# Swapping residues in a nanobody against an Acinetobacter SinR family protein

The target is a SinR family protein from Acinetobacter, and the sequence used here may be just one domain of it.

Target sequence: MANYLISYDLIGDKDYEKLFEAIKSIANGYSRPLKSVWIIGHKGEASDIVNALSRYIDNNDKLFVTLVTKDTSWTKTLKDSTREWLKKYIWL

Starting nanobody (VHH): QLQLVESGGGLVQAGGSLRLSCTASGSTIAMGWFRQGPGKEREFVAVIGVATGVILYVDSVKGRFTISRDNAKNTLYLQMNSLKSEDTAVYYCAAKTEDDPRFSYWGKGTRVTVSS

Computed backbone of the complex, before any changes:
Amino acid sequence: MANYLISYDLIGDKDYEKLFEAIKSIANGYSRPLKSVWIIGHKGEASDIVNALSRYIDNNDKLFVTLVTKDTSWTKTLKDSTREWLKKYIWL
Amino acid sequence: QLQLVESGGGLVQAGGSLRLSCTASGSTIAMGWFRQGPGKEREFVAVIGVATGVILYVDSVKGRFTISRDNAKNTLYLQMNSLKSEDTAVYYCAAKTEDDPRFSYWGKGTRVTVSS
């Protein structure tokens, strides 16, 4: 099991609810620490994630996926629930 | 507790096809297939989301395997075409529920053997 950061630039103010539901569906556990950043569990490669999500974005949108390691940190201004999730699944 | 029952495994020659089925006893938000080959760790194969129909495949099966779901029968399928010896594994059905967004429900597995 690995953890992946998903980040995106979504051009304009389009309704991307299908993208968000797709992320939740494919993830083996997830957290959304920033508006444009998710961390998900996935047993596989980053390219699996990019391939699955590509049809839920436009050809002008940008999607970036990278492996997350235990050397990960955040500001205390994240939500309490997000910080607890990160401690449990990224640090431990 | 949610129960998952797989079927459809067997012995098949390379280049052949096989269809796996998995029936779930309750509501799920996503279902998927994982596999474990001899002496290997369990690996992801495919997942389908119930609400969106989003599908994700591992690269090694893309174009050869098709995941699908019959909502009325609460049944997950994996159509496996152009089978290779590397596809030999025990295939596990897995699911996530609204209360636990991790794959924490698993079937007992169905064995697929691909002979050359």

The site on the target combines helices, strands and connecting loops. Its helical part includes E21, A22, K24, S25, I26, D48, A52, Y56 and Y89, while the strands contribute N28, G29, Y30 and H42. Numbering runs sequentially along each chain and follows no antibody scheme.

All structures and binding outcomes here are computed by a model, and none is measured in an experiment. Each mutant carries one or more swaps in the binder and is compared with the parent, the best design so far. The starting nanobody is the first parent.

## P101L

Binder P101 rests against target Y30, and its backbone forms a hydrogen bond with that of target G29. Swapping it for leucine is predicted to weaken binding, and the model finds no reliable pose. Proline restricts backbone rotation, so it may hold this loop in the shape that the hydrogen bond requires.

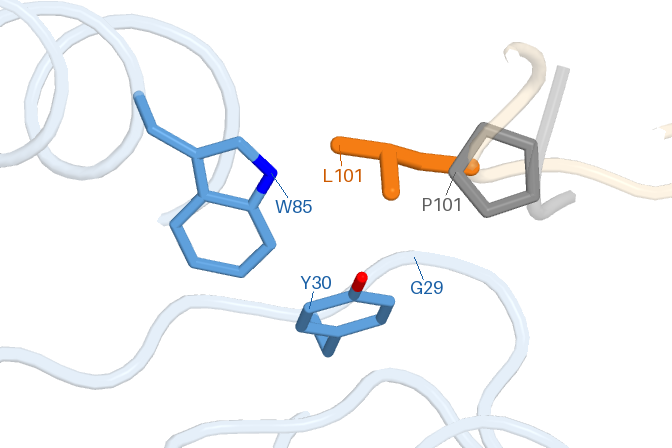
P101L beside target G29, Y30 and W85, with the old side chain in gray, the new one in orange and target residues in blue. These views use one predicted model apiece and draw its polar contacts as dashes; the text follows the consensus of the predictions, so the two can differ.

## T52W

Tryptophan replaces binder T52, which touches target E21. The mutant scores level with the parent and is not kept. W52 lies against target E17 and E21 and makes a backbone hydrogen bond to E21. The binder also shifts, gaining further backbone bonds to E21 but losing contacts such as that of its V47 with target I26. These gains and losses may cancel.

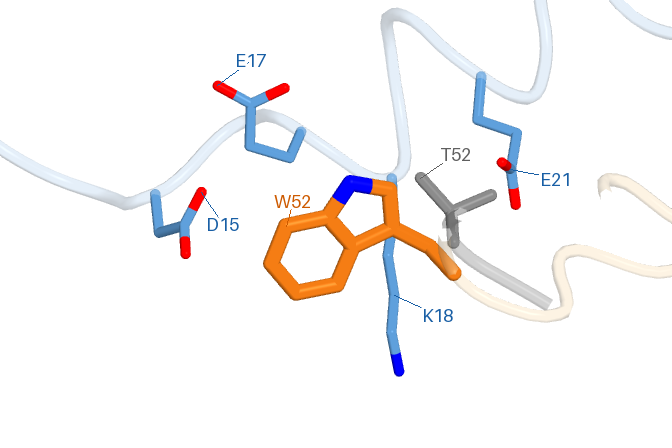
T52W near target D15, E17, K18 and E21, with the old binder laid onto the new pose.

## V54R

Binder V54 sits among target A22, I26 and Y56. Arginine here is computed to be unfavorable, and the binder can no longer be placed with confidence. A likely reason is that this largely nonpolar patch offers little room for a long side chain and little compensation for burying a charge.

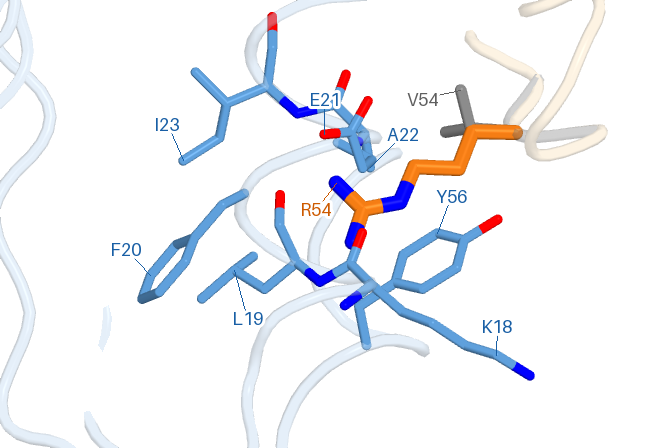
V54R laid onto the parent's pose, among target residues including E21, A22 and Y56.

## L56V + R102P

Binder L56 contacts target I26, H42, D48 and A52. Binder R102 lies against target G29 and Y89 and hydrogen-bonds to the backbone of N28. With valine at 56 and proline at 102, the mutant scores below the parent and has no dependable pose. Valine may fall short of its neighbors, or proline may distort the loop, but the two effects cannot be separated.

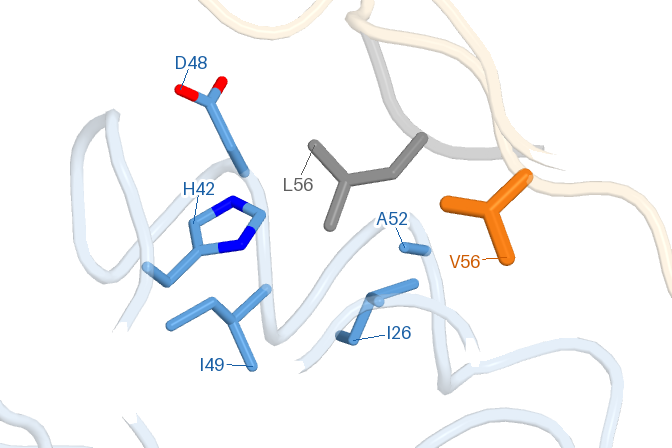
L56V with target I26, H42, D48, I49 and A52.

## G53A + V54I

Each swap adds one carbon: to binder G53, which grazes target Y56, and to binder V54, which meets target A22, I26 and Y56. Together they are predicted to be deleterious, leaving the pose uncertain. The turn may need glycine's freedom, or the patch may be too tight for isoleucine. Either swap could be responsible.

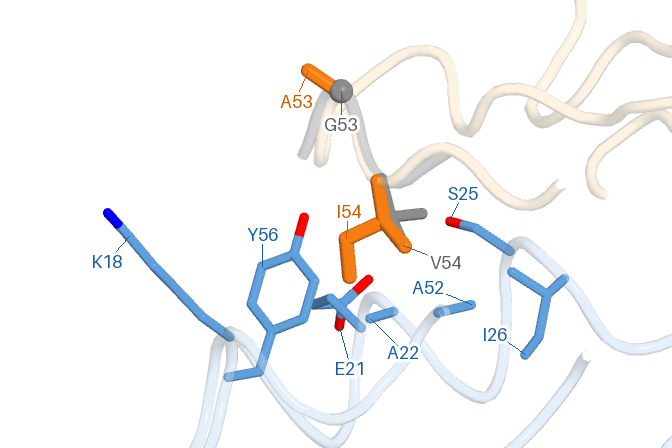
G53A + V54I laid onto the parent's pose, near target residues including A22, I26, A52 and Y56.

## K96H

Binder K96 donates hydrogen bonds to the target backbone at K24, S25 and A27. Histidine in its place scores below the parent, with no trustworthy pose to inspect. Carbonyl oxygens exposed at the end of a helix suit lysine's positive tip, and the shorter, mostly neutral histidine probably cannot serve them as well.

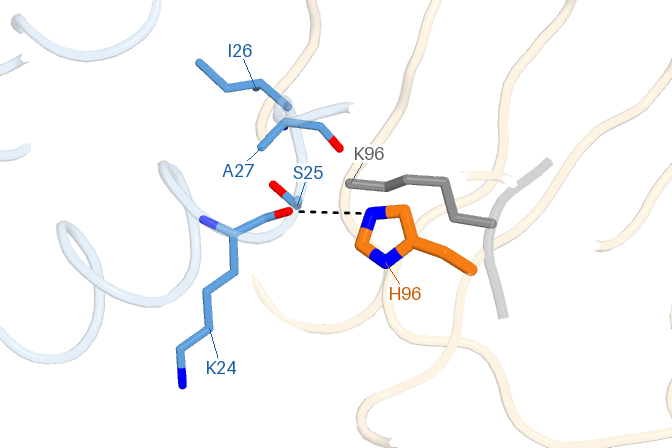
K96H beside target K24, S25, I26 and A27.

## F103A

Binder F103 presses against target N28 and also bonds to it through the binder backbone. Trimming it to alanine is predicted to weaken binding, and the model does not settle on a pose. Alanine has the same backbone groups, which suggests that the ring matters, either as a contact or as support for the loop.

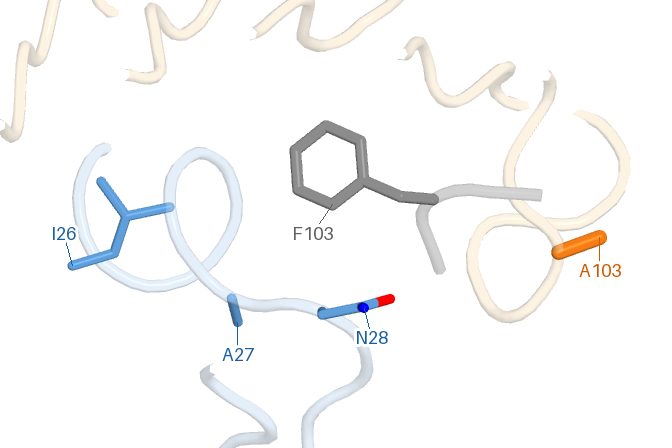
F103A laid onto the parent's pose, with target I26, A27 and N28.

## I55L

Binder I55, which only brushes target A52, becomes leucine. The swap is predicted to be neutral and is not carried forward. L55 is just as peripheral, although binder V47 loses its contact with target I26. Exchanging similar side chains at such a marginal position plausibly matters little.

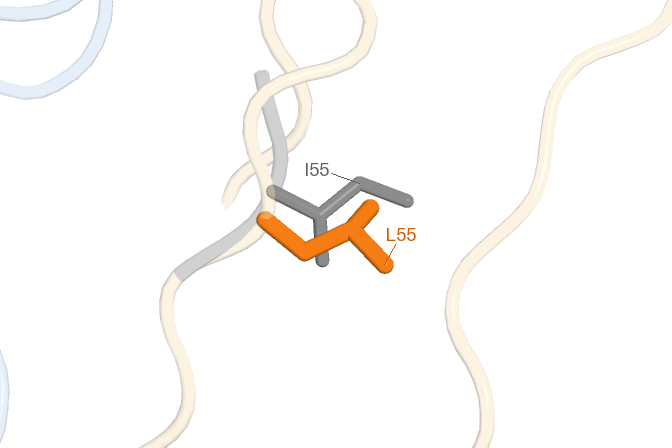
I55L, with no target residue close enough to be drawn.

## R102Y

Tyrosine replaces binder R102, the residue that bonds to the backbone of target N28 and leans on G29 and Y89. This mutant scores far above the parent and takes its place. Y102 covers target N28, G29 and Y89 and hydrogen-bonds to W85. Glycine leaves the target backbone exposed, so a flat ring probably fits well over G29, next to the target's own aromatics.

Elsewhere, binder T52 gains contacts with target K18 and A22 and a backbone hydrogen bond to Y56. Binder E41 loses its salt bridge to target K43, and binder K96 its bond to target S25, so neither interaction appears essential.

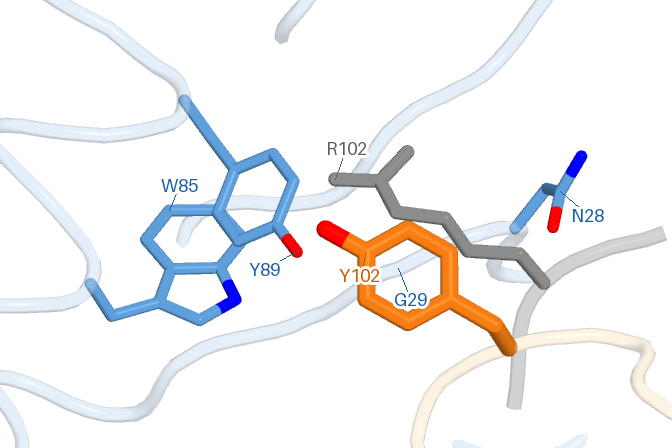
R102Y among target N28, G29, W85 and Y89.

## A30L

Binder A30 sets its methyl group against target S25. Leucine here is computed to be strongly unfavorable, and no convincing pose emerges. The chains probably approach too closely at this point to admit a larger side chain.

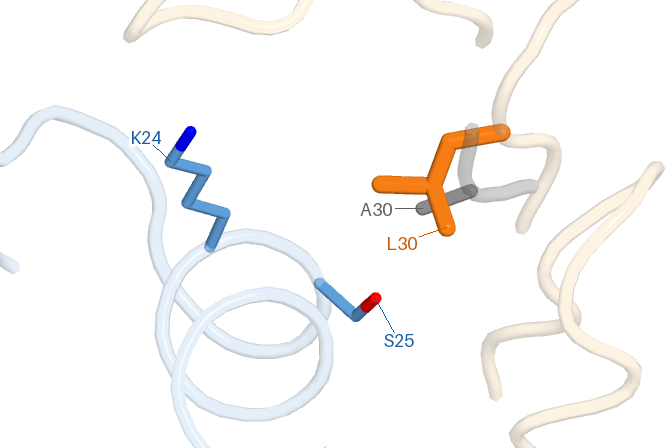
A30L next to target K24 and S25.

## Y102F

This swap removes the hydroxyl from binder Y102, which touches target N28, G29 and Y89 and hydrogen-bonds to W85. It is predicted to strengthen binding, and the mutant becomes the parent. F102 keeps the ring contacts and now nestles against W85 as well. Burying a hydroxyl means stripping away its water, and the hydrogen bond may not repay that cost.

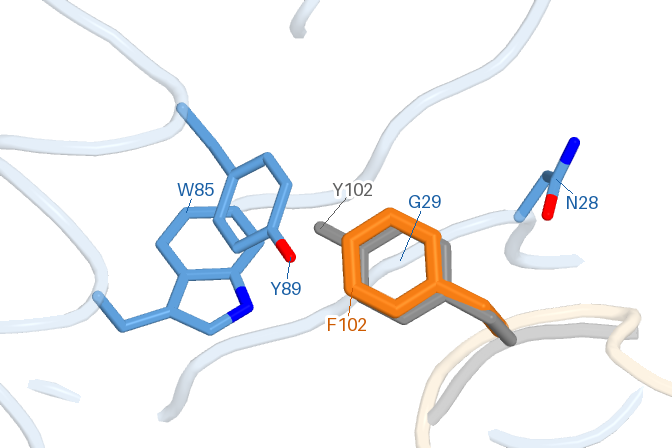
Y102F with target N28, G29, W85 and Y89.

## L56Y

In this parent, binder L56 touches target I26, H42 and A52. Tyrosine in its place scores about the same, so leucine stays. The ring keeps I26 and A52, leaves H42 and hydrogen-bonds to the backbone of target D48. The binder shifts too, gaining backbone bonds to target E21 and K43 while losing one to S25, in what looks like an even trade.

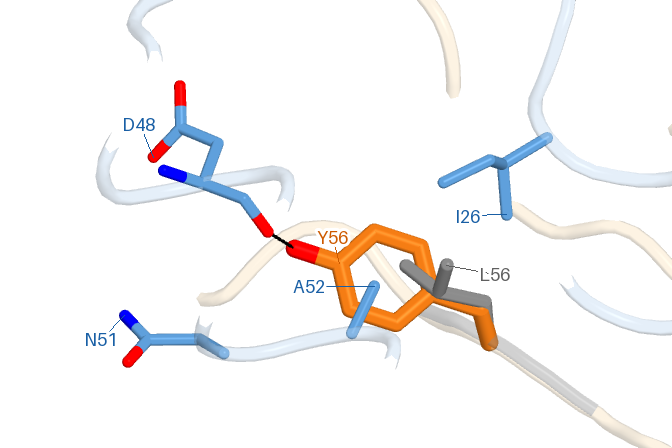
L56Y near target I26, D48, N51 and A52, with the old binder laid onto the new pose.

## T52Y

Binder T52 now contacts target K18, E21, A22 and Y56, with a backbone hydrogen bond to Y56. A swap to tyrosine leaves predicted binding essentially unchanged and is not kept. Y52 gives up A22 and Y56 to lie along target E17, K18 and E21, its backbone bonding to E21. As with tryptophan, the binder seems to accommodate a large ring by moving, with no net benefit.

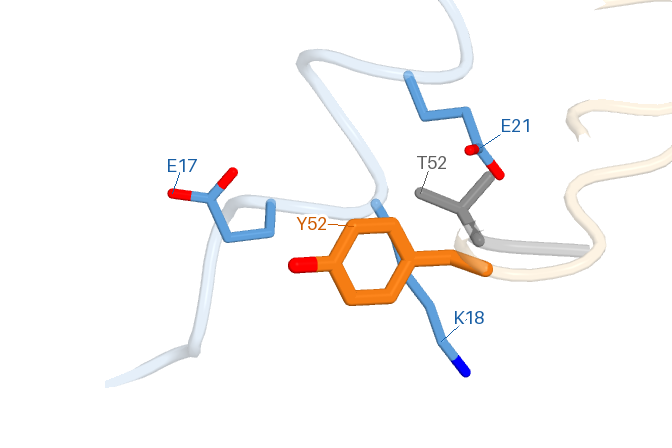
T52Y near target E17, K18 and E21, with the old binder laid onto the new pose.

## I29L + A51R

Binder I29, whose backbone hydrogen-bonds to target S25, becomes leucine, and binder A51, which has no consistent target contact, becomes arginine. The pair is predicted to be beneficial, and both swaps pass into the new parent. L29 lies against target E21 and K24, while R51 touches E21 and forms a salt bridge with it. Binder T52 loses its contact with target K18. Pairing a positive charge with the glutamate is a plausible source of the gain, but so is the leucine's packing, and neither swap is tested alone.

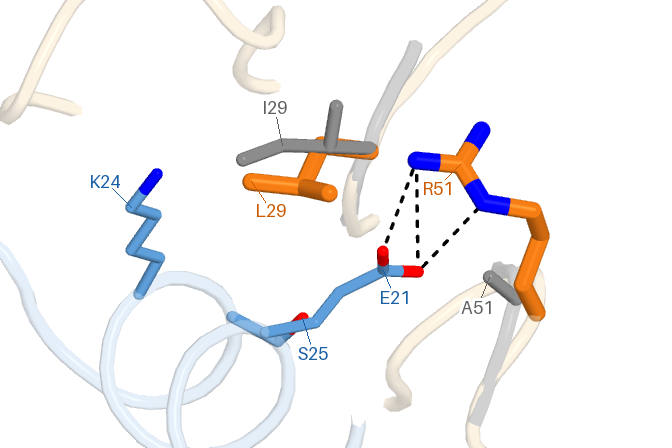
I29L + A51R with target E21, K24 and S25.

## D100N

Asparagine removes the charge from binder D100, which only skims target Y30. The mutant scores on a par with the parent, which stays in place. N100 makes no steady contact with the target. Binder E98 is no longer close to the like-charged target E21, but any relief from that is not evident in the outcome.

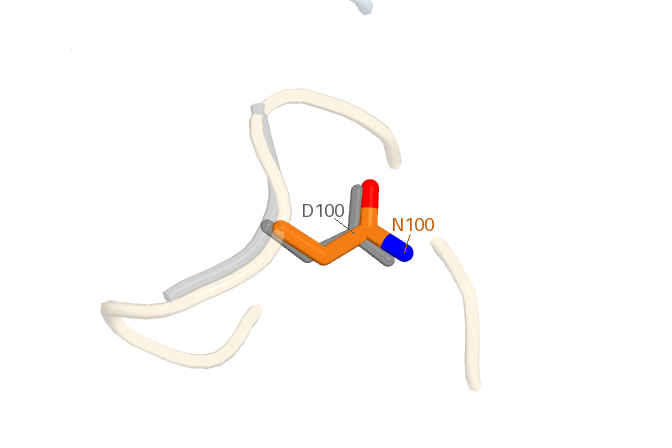
D100N, with no target residue near enough to appear.

## F102Q

Binder F102 lies on target N28, G29 and Y89 in the current parent. Glutamine here is computed to be unfavorable. It makes only glancing contact with those residues and W85, and neighboring binder F103 loses its backbone bond to target N28. A flexible polar chain seems a poor substitute for a ring, consistent with arginine scoring below both aromatics.

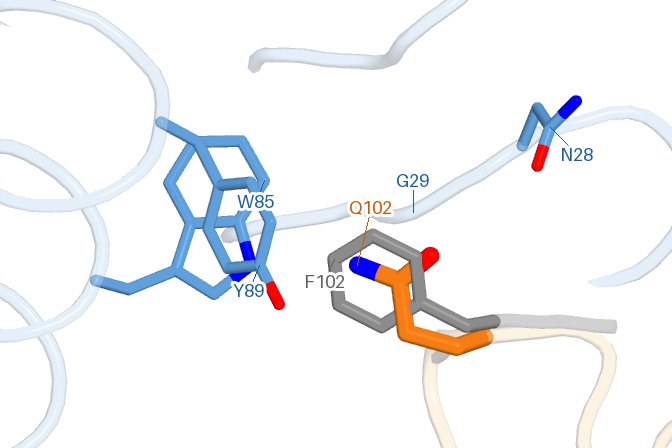
F102Q among target N28, G29, W85 and Y89.

## L56F

Phenylalanine replaces binder L56, now in contact with target I26, H42 and D48. The mutant scores below the parent. F56 touches target H42, G44, D48 and I49 but leaves I26, and binder F44 moves from target H42 to K43. Ring size alone is an unlikely explanation, since tyrosine is neutral in an earlier parent. Tyrosine keeps I26 and adds a hydrogen bond, which may account for the difference.

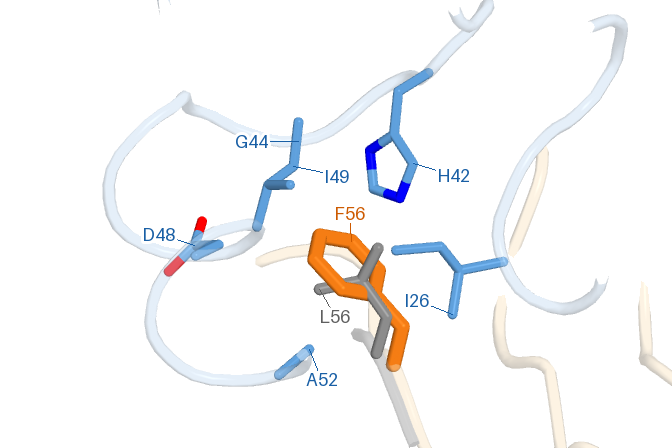
L56F with target I26, H42, G44, D48, I49 and A52.

## F103T

Binder F103 still meets target N28 through packing and a backbone hydrogen bond. Threonine in its place is predicted to weaken binding greatly, and the pose becomes unreliable. A short, branched side chain probably cannot supply the ring's broad surface.

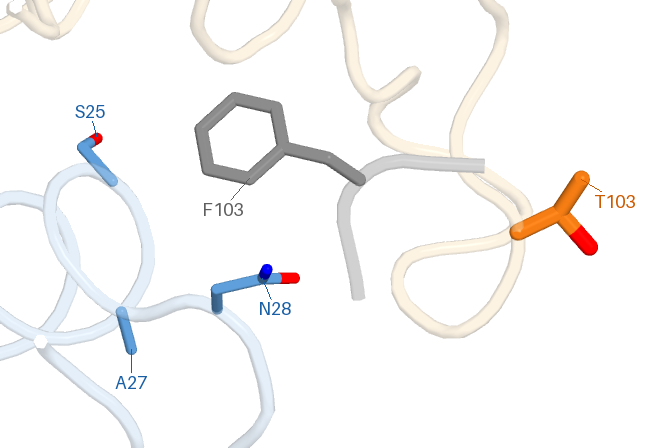
F103T laid onto the parent's pose, near target S25, A27 and N28.

## F103S

Serine replaces the same binder phenylalanine beside target N28. This mutant scores far below the parent, and the model cannot place it confidently. Since nonpolar alanine is also unfavorable, the shared problem is more likely the missing ring than the added hydroxyl.

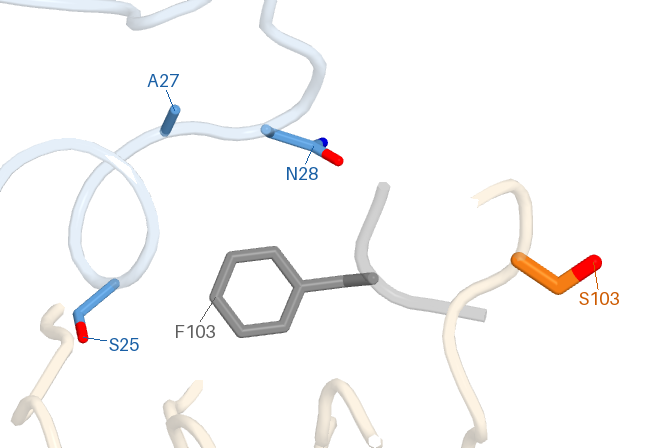
F103S laid onto the parent's pose, near target S25, A27 and N28.

## What this target wants from a binder

The best design is I29L + A51R + R102F relative to the starting nanobody. It scores far above the start, and its interface is predicted with confidence.

Final sequence: QLQLVESGGGLVQAGGSLRLSCTASGSTLAMGWFRQGPGKEREFVAVIGVRTGVILYVDSVKGRFTISRDNAKNTLYLQMNSLKSEDTAVYYCAAKTEDDPFFSYWGKGTRVTVSS

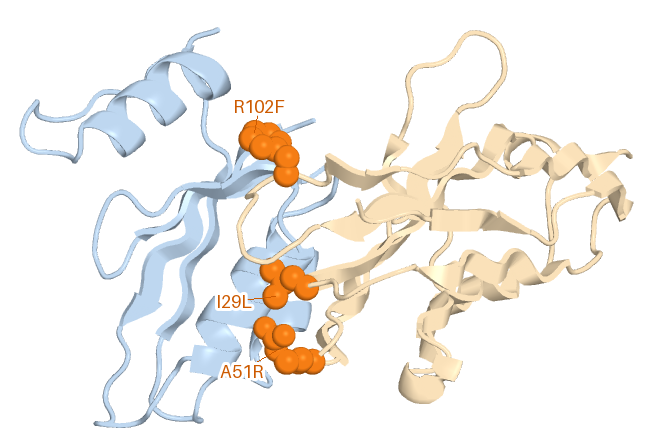
The whole final complex, with the target in pale blue, the binder in pale orange and the side chains that differ from the start as orange spheres.

Along the target strand from N28 to Y30, the predictions favor a binder loop with proline at 101 and aromatic rings at 102 and 103. The evidence is clearest at 102, where phenylalanine scores above tyrosine and glutamine, and tyrosine far above arginine.

Against the target's helices, they favor modest nonpolar side chains on the binder: alanine at 30, valine at 54 and leucine at 56. Lysine at 96 supplies hydrogen bonds to the target backbone, and leucine at 29 with arginine at 51 is favored as a pair around target E21. Binder positions 52, 55 and 100 tolerate the swaps tried without gaining from them.

The predictions argue against bulk at binder position 30, arginine at 54, phenylalanine at 56, histidine at 96, leucine at 101, flexible polar side chains at 102 and small ones at 103.